Scientist: A proline sits within an exposed helix of our target, a DUF302 domain-containing protein from Sphingobium amiense, and a 72-residue minibinder lies against it.

The target sequence is MIFTSDLPYRELVPAFEAQLGRYDHPIGEQLVRDQATWSDAEATIGRMQGPHGMMIFFRIDLGPTASLKGQRRECTLYLIGNPLIATQIVAHDIRAGLLVPFGVQIYSDGGNAMISYNRPSSALASLGNAEIDKIGQGLDAKIETVIKAIV

The starting binder is PELTEEQKSARRALKALAFPLEKAGFDIEEAERLVDALTPEEFEEFMELFRDFRGGDVTNIMEFFNYLKKKR

A model of the two together, with the target as the first chain:
Amino acid sequence: MIFTSDLPYRELVPAFEAQLGRYDHPIGEQLVRDQATWSDAEATIGRMQGPHGMMIFFRIDLGPTASLKGQRRECTLYLIGNPLIATQIVAHDIRAGLLVPFGVQIYSDGGNAMISYNRPSSALASLGNAEIDKIGQGLDAKIETVIKAIV
Amino acid sequence: PELTEEQKSARRALKALAFPLEKAGFDIEEAERLVDALTPEEFEEFMELFRDFRGGDVTNIMEFFNYLKKKR
């Protein structure tokens, strides 16, 4: 999936990030250490999500390093998802832990800025599980909602 | 068709920032009024703050808006 924006790269990045929450890794680890109930864990993690139920787990600004080869490169990579959804998926098949959270890229090619990702449902379909396929289609809808909120 | 390109850009940036501003407790209707009244110099400052926004941290943007409120 590739979406072209009429925002420049430097403005598309903050616009995208504003639609997402951020997973607080230390808090997540503390829930485990404290053996929190699922009800408490669900409430705590739920407060980390953005307006569309997604959060950033990891961000790498790849542009500066890639630009050292001589051509200007503008690229930021994200891993996004929601652990409340991911726990449902891995309960059906633990191998899904390779496939969630999923990658989203913002880049420019010298003109337009773009958002790029592989549909979560396409990756998850490799597991051959109908319940996971249904959840994966829900993830597809969530990332599309995030992108629509920017444009 | 009365909006300048600058006004369109500033409104679009504010629309993107609405959730993190609301989460931080900032009055969005006030933010809208402030953005619509930006001078050219204030516009450039707002847009640089937006371009530098990362990680959900609206502190600098809120400080800028509070400065504008006090000035007016």

Colleague: That proline is the target's P14, near the charged R10, E11 and E17. All the structures and binding effects we discuss come from computer prediction, with no laboratory measurement behind them.

Scientist: Each edit goes into the parent, the best design so far. The binder's loop residue F53 rests on target P14 and A18. What does F53->Y do?

Colleague: The design is level with the parent by the score, so the parent stays. Tyrosine covers the same residues, and its hydroxyl finds no evident partner.

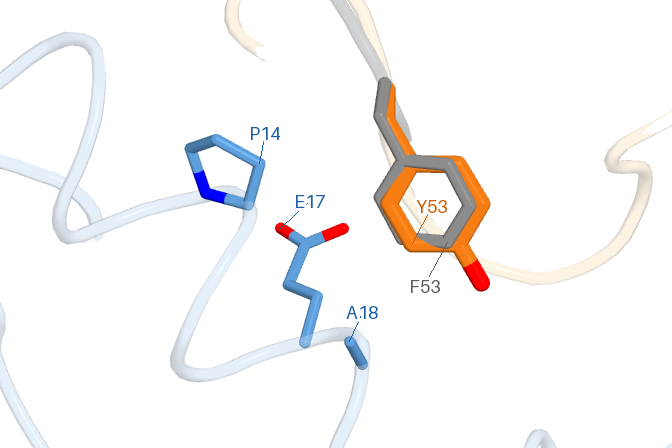
F53->Y beside target P14, E17 and A18, with the old side chain gray, the new one orange and target residues blue. Dashes in these pictures mark polar contacts in a single prediction; the text counts only contacts that most of the models share.

Scientist: In the binder's third helix, F50 lies against target E11, P14 and A15. What about F50->H?

Colleague: That is predicted to weaken binding greatly, and the binder cannot be placed reliably. A smaller, more polar ring may suit this largely nonpolar patch poorly.

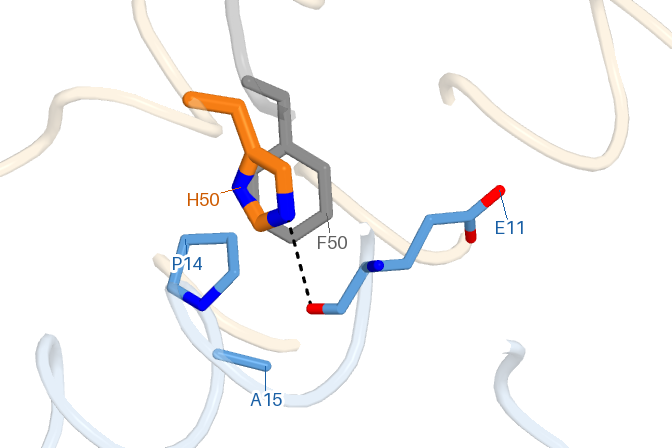
F50->H with target E11, P14 and A15.

Scientist: And F50->Y, on that same patch?

Colleague: It underperforms badly in silico. Tyrosine hydrogen-bonds to the backbone of target E11 and A15, but stops packing on A15, and binder R12 loses its salt bridge to target D6. Making room for the hydroxyl may disturb a close fit.

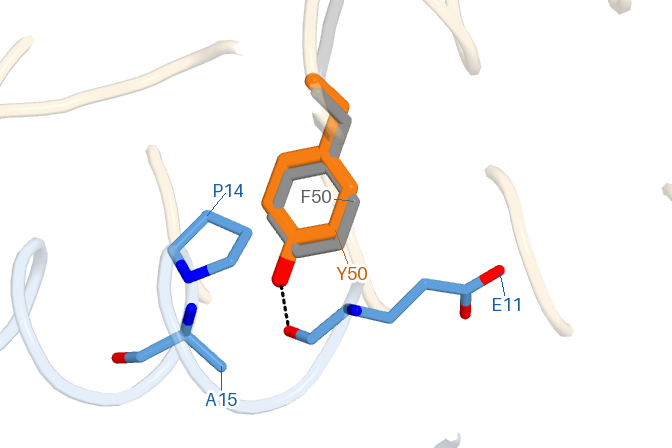
F50->Y with target E11, P14 and A15.

Scientist: R12, in the binder's first helix, also leans on target L7. How does R12->E fare?

Colleague: It is expected to reduce affinity sharply, and no dependable pose emerges. Glutamate would put a negative charge by target D6, probably replacing attraction with repulsion.

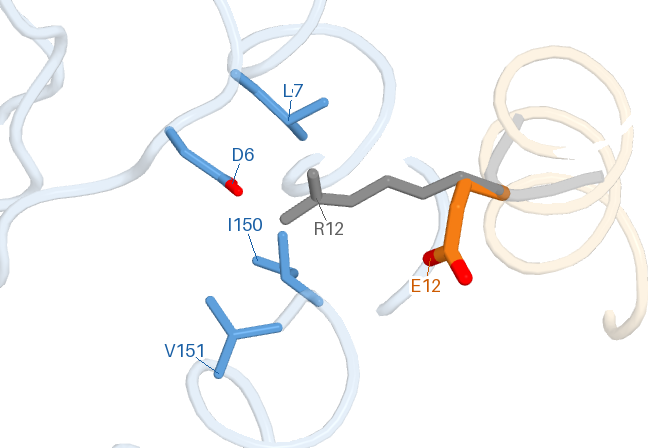
R12->E laid onto the parent's pose, near target D6, L7 and I150.

Scientist: Along that helix, binder F19 covers the target's loop at G50 and P51. What happens with F19->W?

Colleague: This design outperforms in silico and becomes the parent. Tryptophan keeps those contacts and reaches target L20 and G21, although binder K23 loses its hydrogen bond to the backbone of target R47. The broader ring likely covers the loop surface more fully.

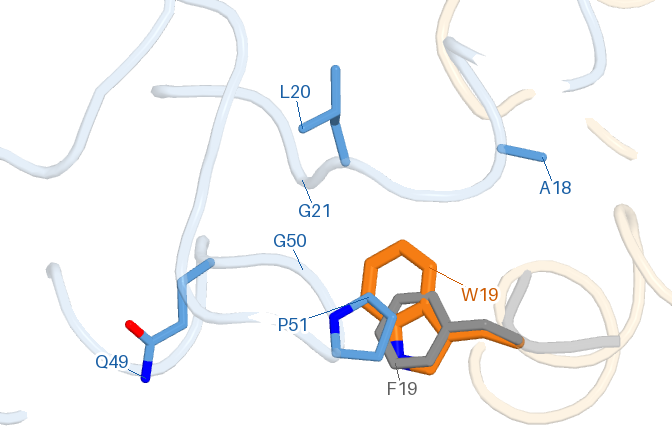
F19->W with target L20, G21, G50 and P51.

Scientist: Back at binder R12, with its contacts to target D6 and L7, what about R12->Y?

Colleague: It is inferior by the score. Tyrosine packs against target L7, A15 and I150 and hydrogen-bonds to the I150 backbone. Those gains apparently fail to repay the lost salt bridge.

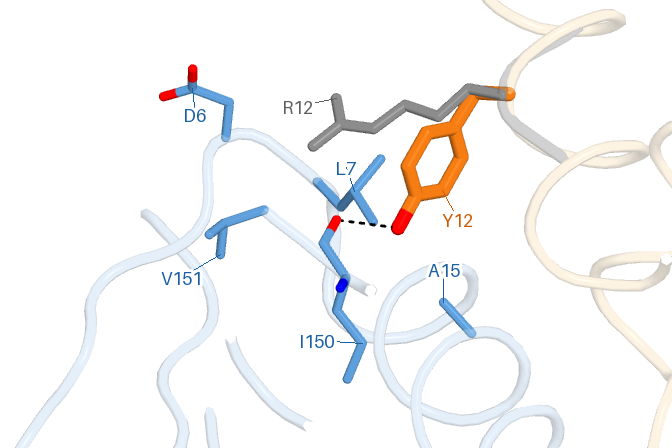
R12->Y with target D6, L7, A15 and I150.

Scientist: The binder's loop residue G55 makes backbone hydrogen bonds with target E17 and R22. And G55->A?

Colleague: The edit is expected to enhance affinity and joins W19 in the parent. Alanine gives up the R22 bond but keeps the one to E17 and packs against that residue. Binder R54 gains a salt bridge to E17, and K23 regains its bond, while W19 leaves target L20. The methyl group may steady the loop in a useful shape.

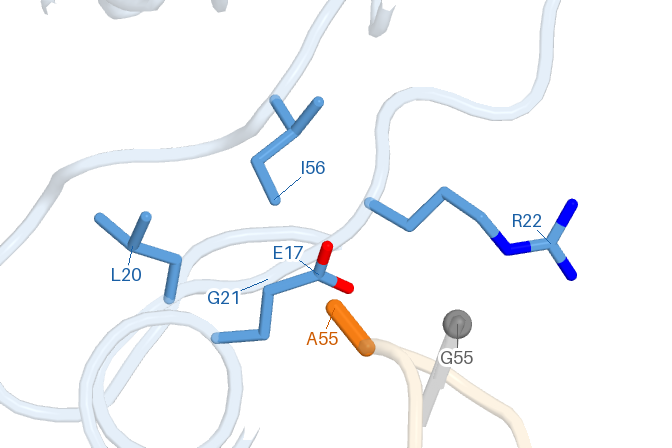
G55->A with target E17, G21 and R22.

Scientist: Binder R54 now touches target V13, E17 and R59, the last sharing its positive charge. What does R54->H give?

Colleague: Binding is predicted to weaken. Histidine touches only R59, and the binder's R12 bridge also goes. Arginine's reach and its pairing with E17 seem to outweigh the nearby like charge.

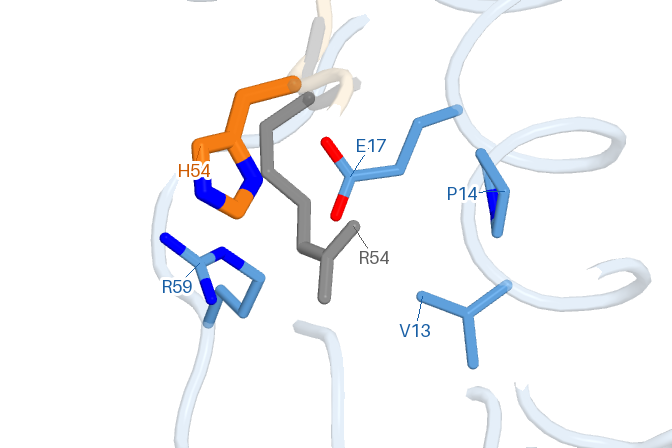
R54->H with target V13, E17 and R59.

Scientist: Binder W19 sits over target G50 and P51. What about W19->K?

Colleague: The design underperforms in silico. Lysine retains only P51, and binder R12 and R51 lose their salt bridges. A narrow, flexible chain probably cannot replace the ring's flat face.

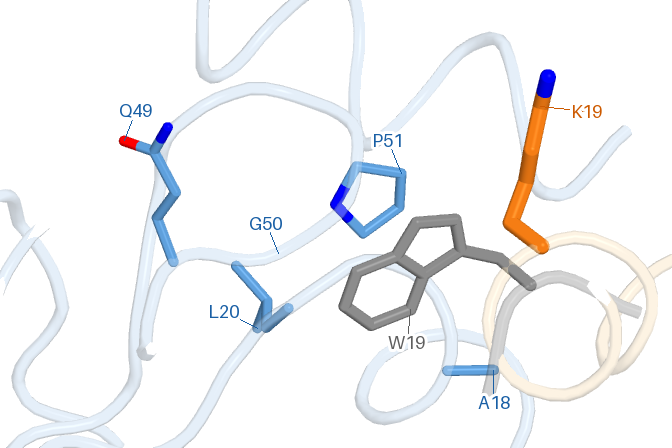
W19->K with target Q49, G50 and P51.

Scientist: Suppose binder F50, on target E11, P14 and A15, changes by F50->L?

Colleague: That is far inferior by the score. Leucine touches only P14, and the surrounding salt bridges rearrange, with binder R12 switching from target D6 to E11. Taken with histidine and tyrosine, this suggests the patch needs both phenylalanine's shape and its nonpolar character.

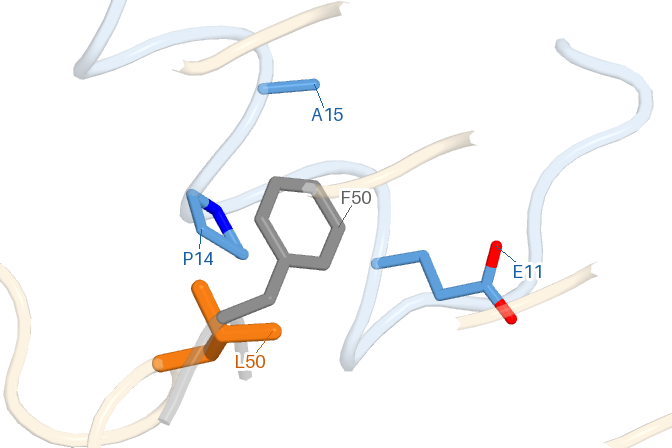
F50->L with target E11, P14 and A15.

Scientist: M47, in the binder's third helix, only grazes target E11. How does M47->H do?

Colleague: A large drop in affinity is expected. Histidine hydrogen-bonds to E11, but binder R51 loses its salt bridge there, and R12 leaves target D6 and L7. The new bond may compete with a more useful pairing.

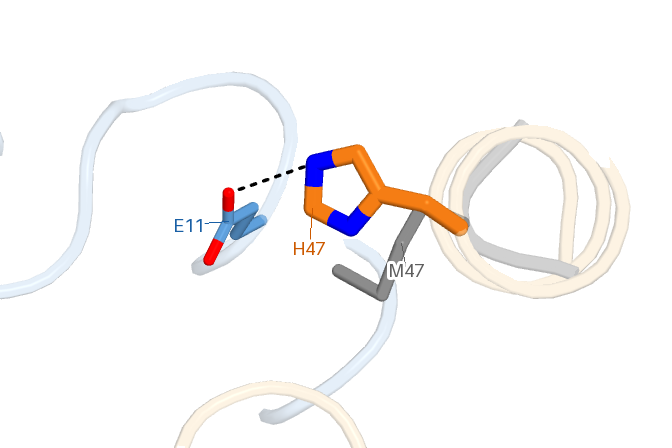
M47->H with target E11.

Scientist: The binder's loop residue G56 just brushes target R22. What about G56->W?

Colleague: It is predicted to weaken binding substantially. Tryptophan packs on target R22 and I56, yet binder R12 and D52 lose their bridges to target D6 and R10. The bulk may shift the binder, or the loop may need glycine's flexibility.

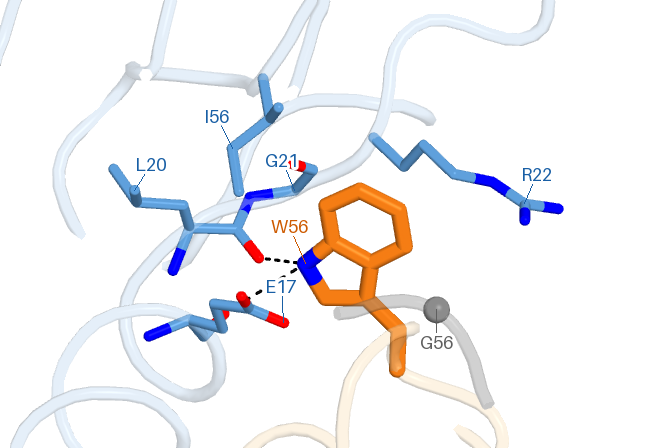
G56->W with target R22 and I56.

Scientist: What does W19->L do to the binder's ring position over target G50 and P51?

Colleague: The design is much inferior by the score. Like lysine, leucine holds only P51, and salt bridges at binder R12, R51 and D52 disappear. A broad aromatic face seems to matter, though the contacts do not explain why leucine costs more than lysine.

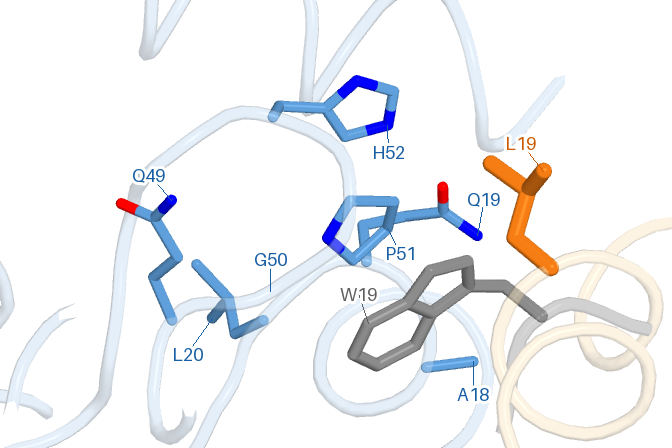
W19->L with target Q49, G50 and P51.

Scientist: A16, in the binder's first helix, touches target A15. What comes of A16->Y?

Colleague: The edit is predicted to strengthen binding and enters the parent. Tyrosine packs against target L7, A15 and I150, with hydrogen bonds to Q19 and the I150 backbone, and binder W19 gains target Q49. This is the patch tyrosine reaches from binder position 12. Filling it from position 16 likely pays because R12 keeps its salt bridge.

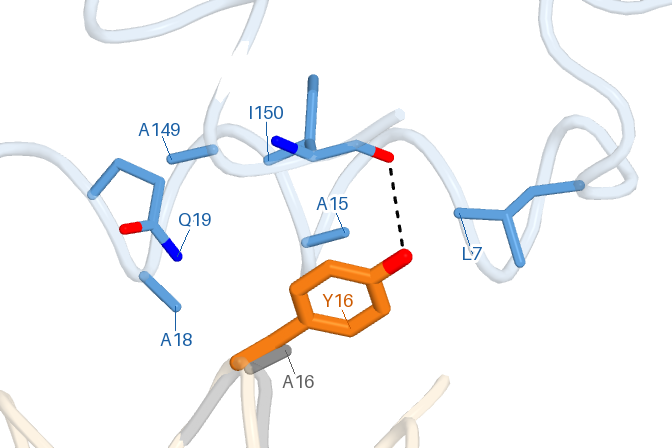
A16->Y with target L7, A15, Q19 and I150.

Scientist: In this parent, binder F53 rests on target P14, E17 and A18. What does F53->Y do here?

Colleague: It underperforms heavily in silico, with no trustworthy pose, though the same edit is neutral in the starting design. The intervening edits may leave less room for a hydroxyl, but no contacts are available to confirm that.

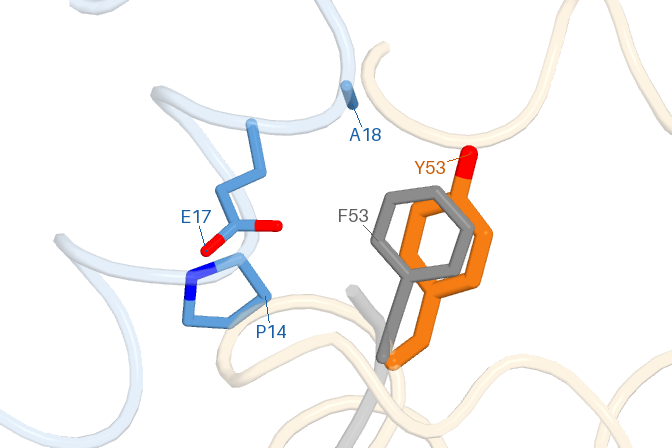
F53->Y laid onto the parent's pose, near target P14, E17 and A18.

Scientist: L17, in the binder's first helix, has only a faint contact with target A18. And L17->F?

Colleague: It is expected to reduce affinity greatly. The ring makes no lasting contact with the target, and binder W19 loses target Q49. That hardly explains so large a loss, although the binder's own packing might be disturbed.

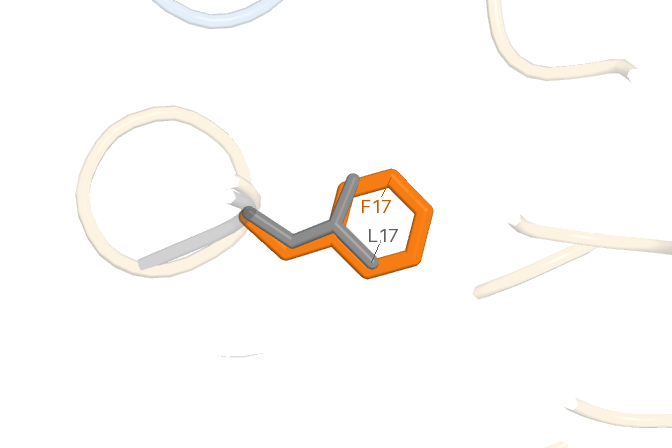
L17->F, with no target residue close enough to be drawn.

Scientist: Which design comes out best overall?

Colleague: The one carrying F19->W, G55->A and A16->Y. It is far superior to the start by the score, and its interface is predicted with confidence.

Its sequence is PELTEEQKSARRALKYLAWPLEKAGFDIEEAERLVDALTPEEFEEFMELFRDFRAGDVTNIMEFFNYLKKKR

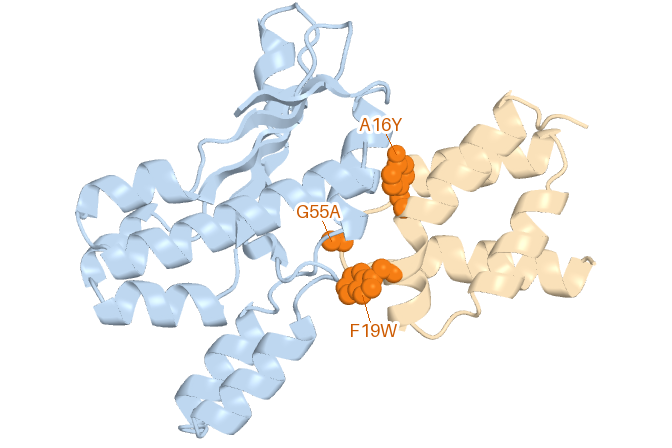
The final complex, with the target pale blue, the binder pale orange and side chains that differ from the start as orange spheres.

Scientist: So what does this target want from a binder?

Colleague: The predictions favor aromatic rings on its nonpolar patches. Binder position 50 prefers phenylalanine against target P14 and A15, and phenylalanine is the safer choice at 53. Position 19 prefers tryptophan over target G50 and P51, and 16 prefers tyrosine reaching L7 and I150.

Around those rings, they favor binder R12 paired with target D6, and binder R54 and A55 against target E17. Binder E48, D52 and R51 also pair with target R10 and E11, although no edit tests them directly.

They disfavor removing the arginines at binder positions 12 and 54, replacing the rings at 19 and 50 with leucine or charged or polar groups, and putting rings at the marginal positions 17, 47 and 56. A new contact tends to be a poor trade when established salt bridges are lost with it.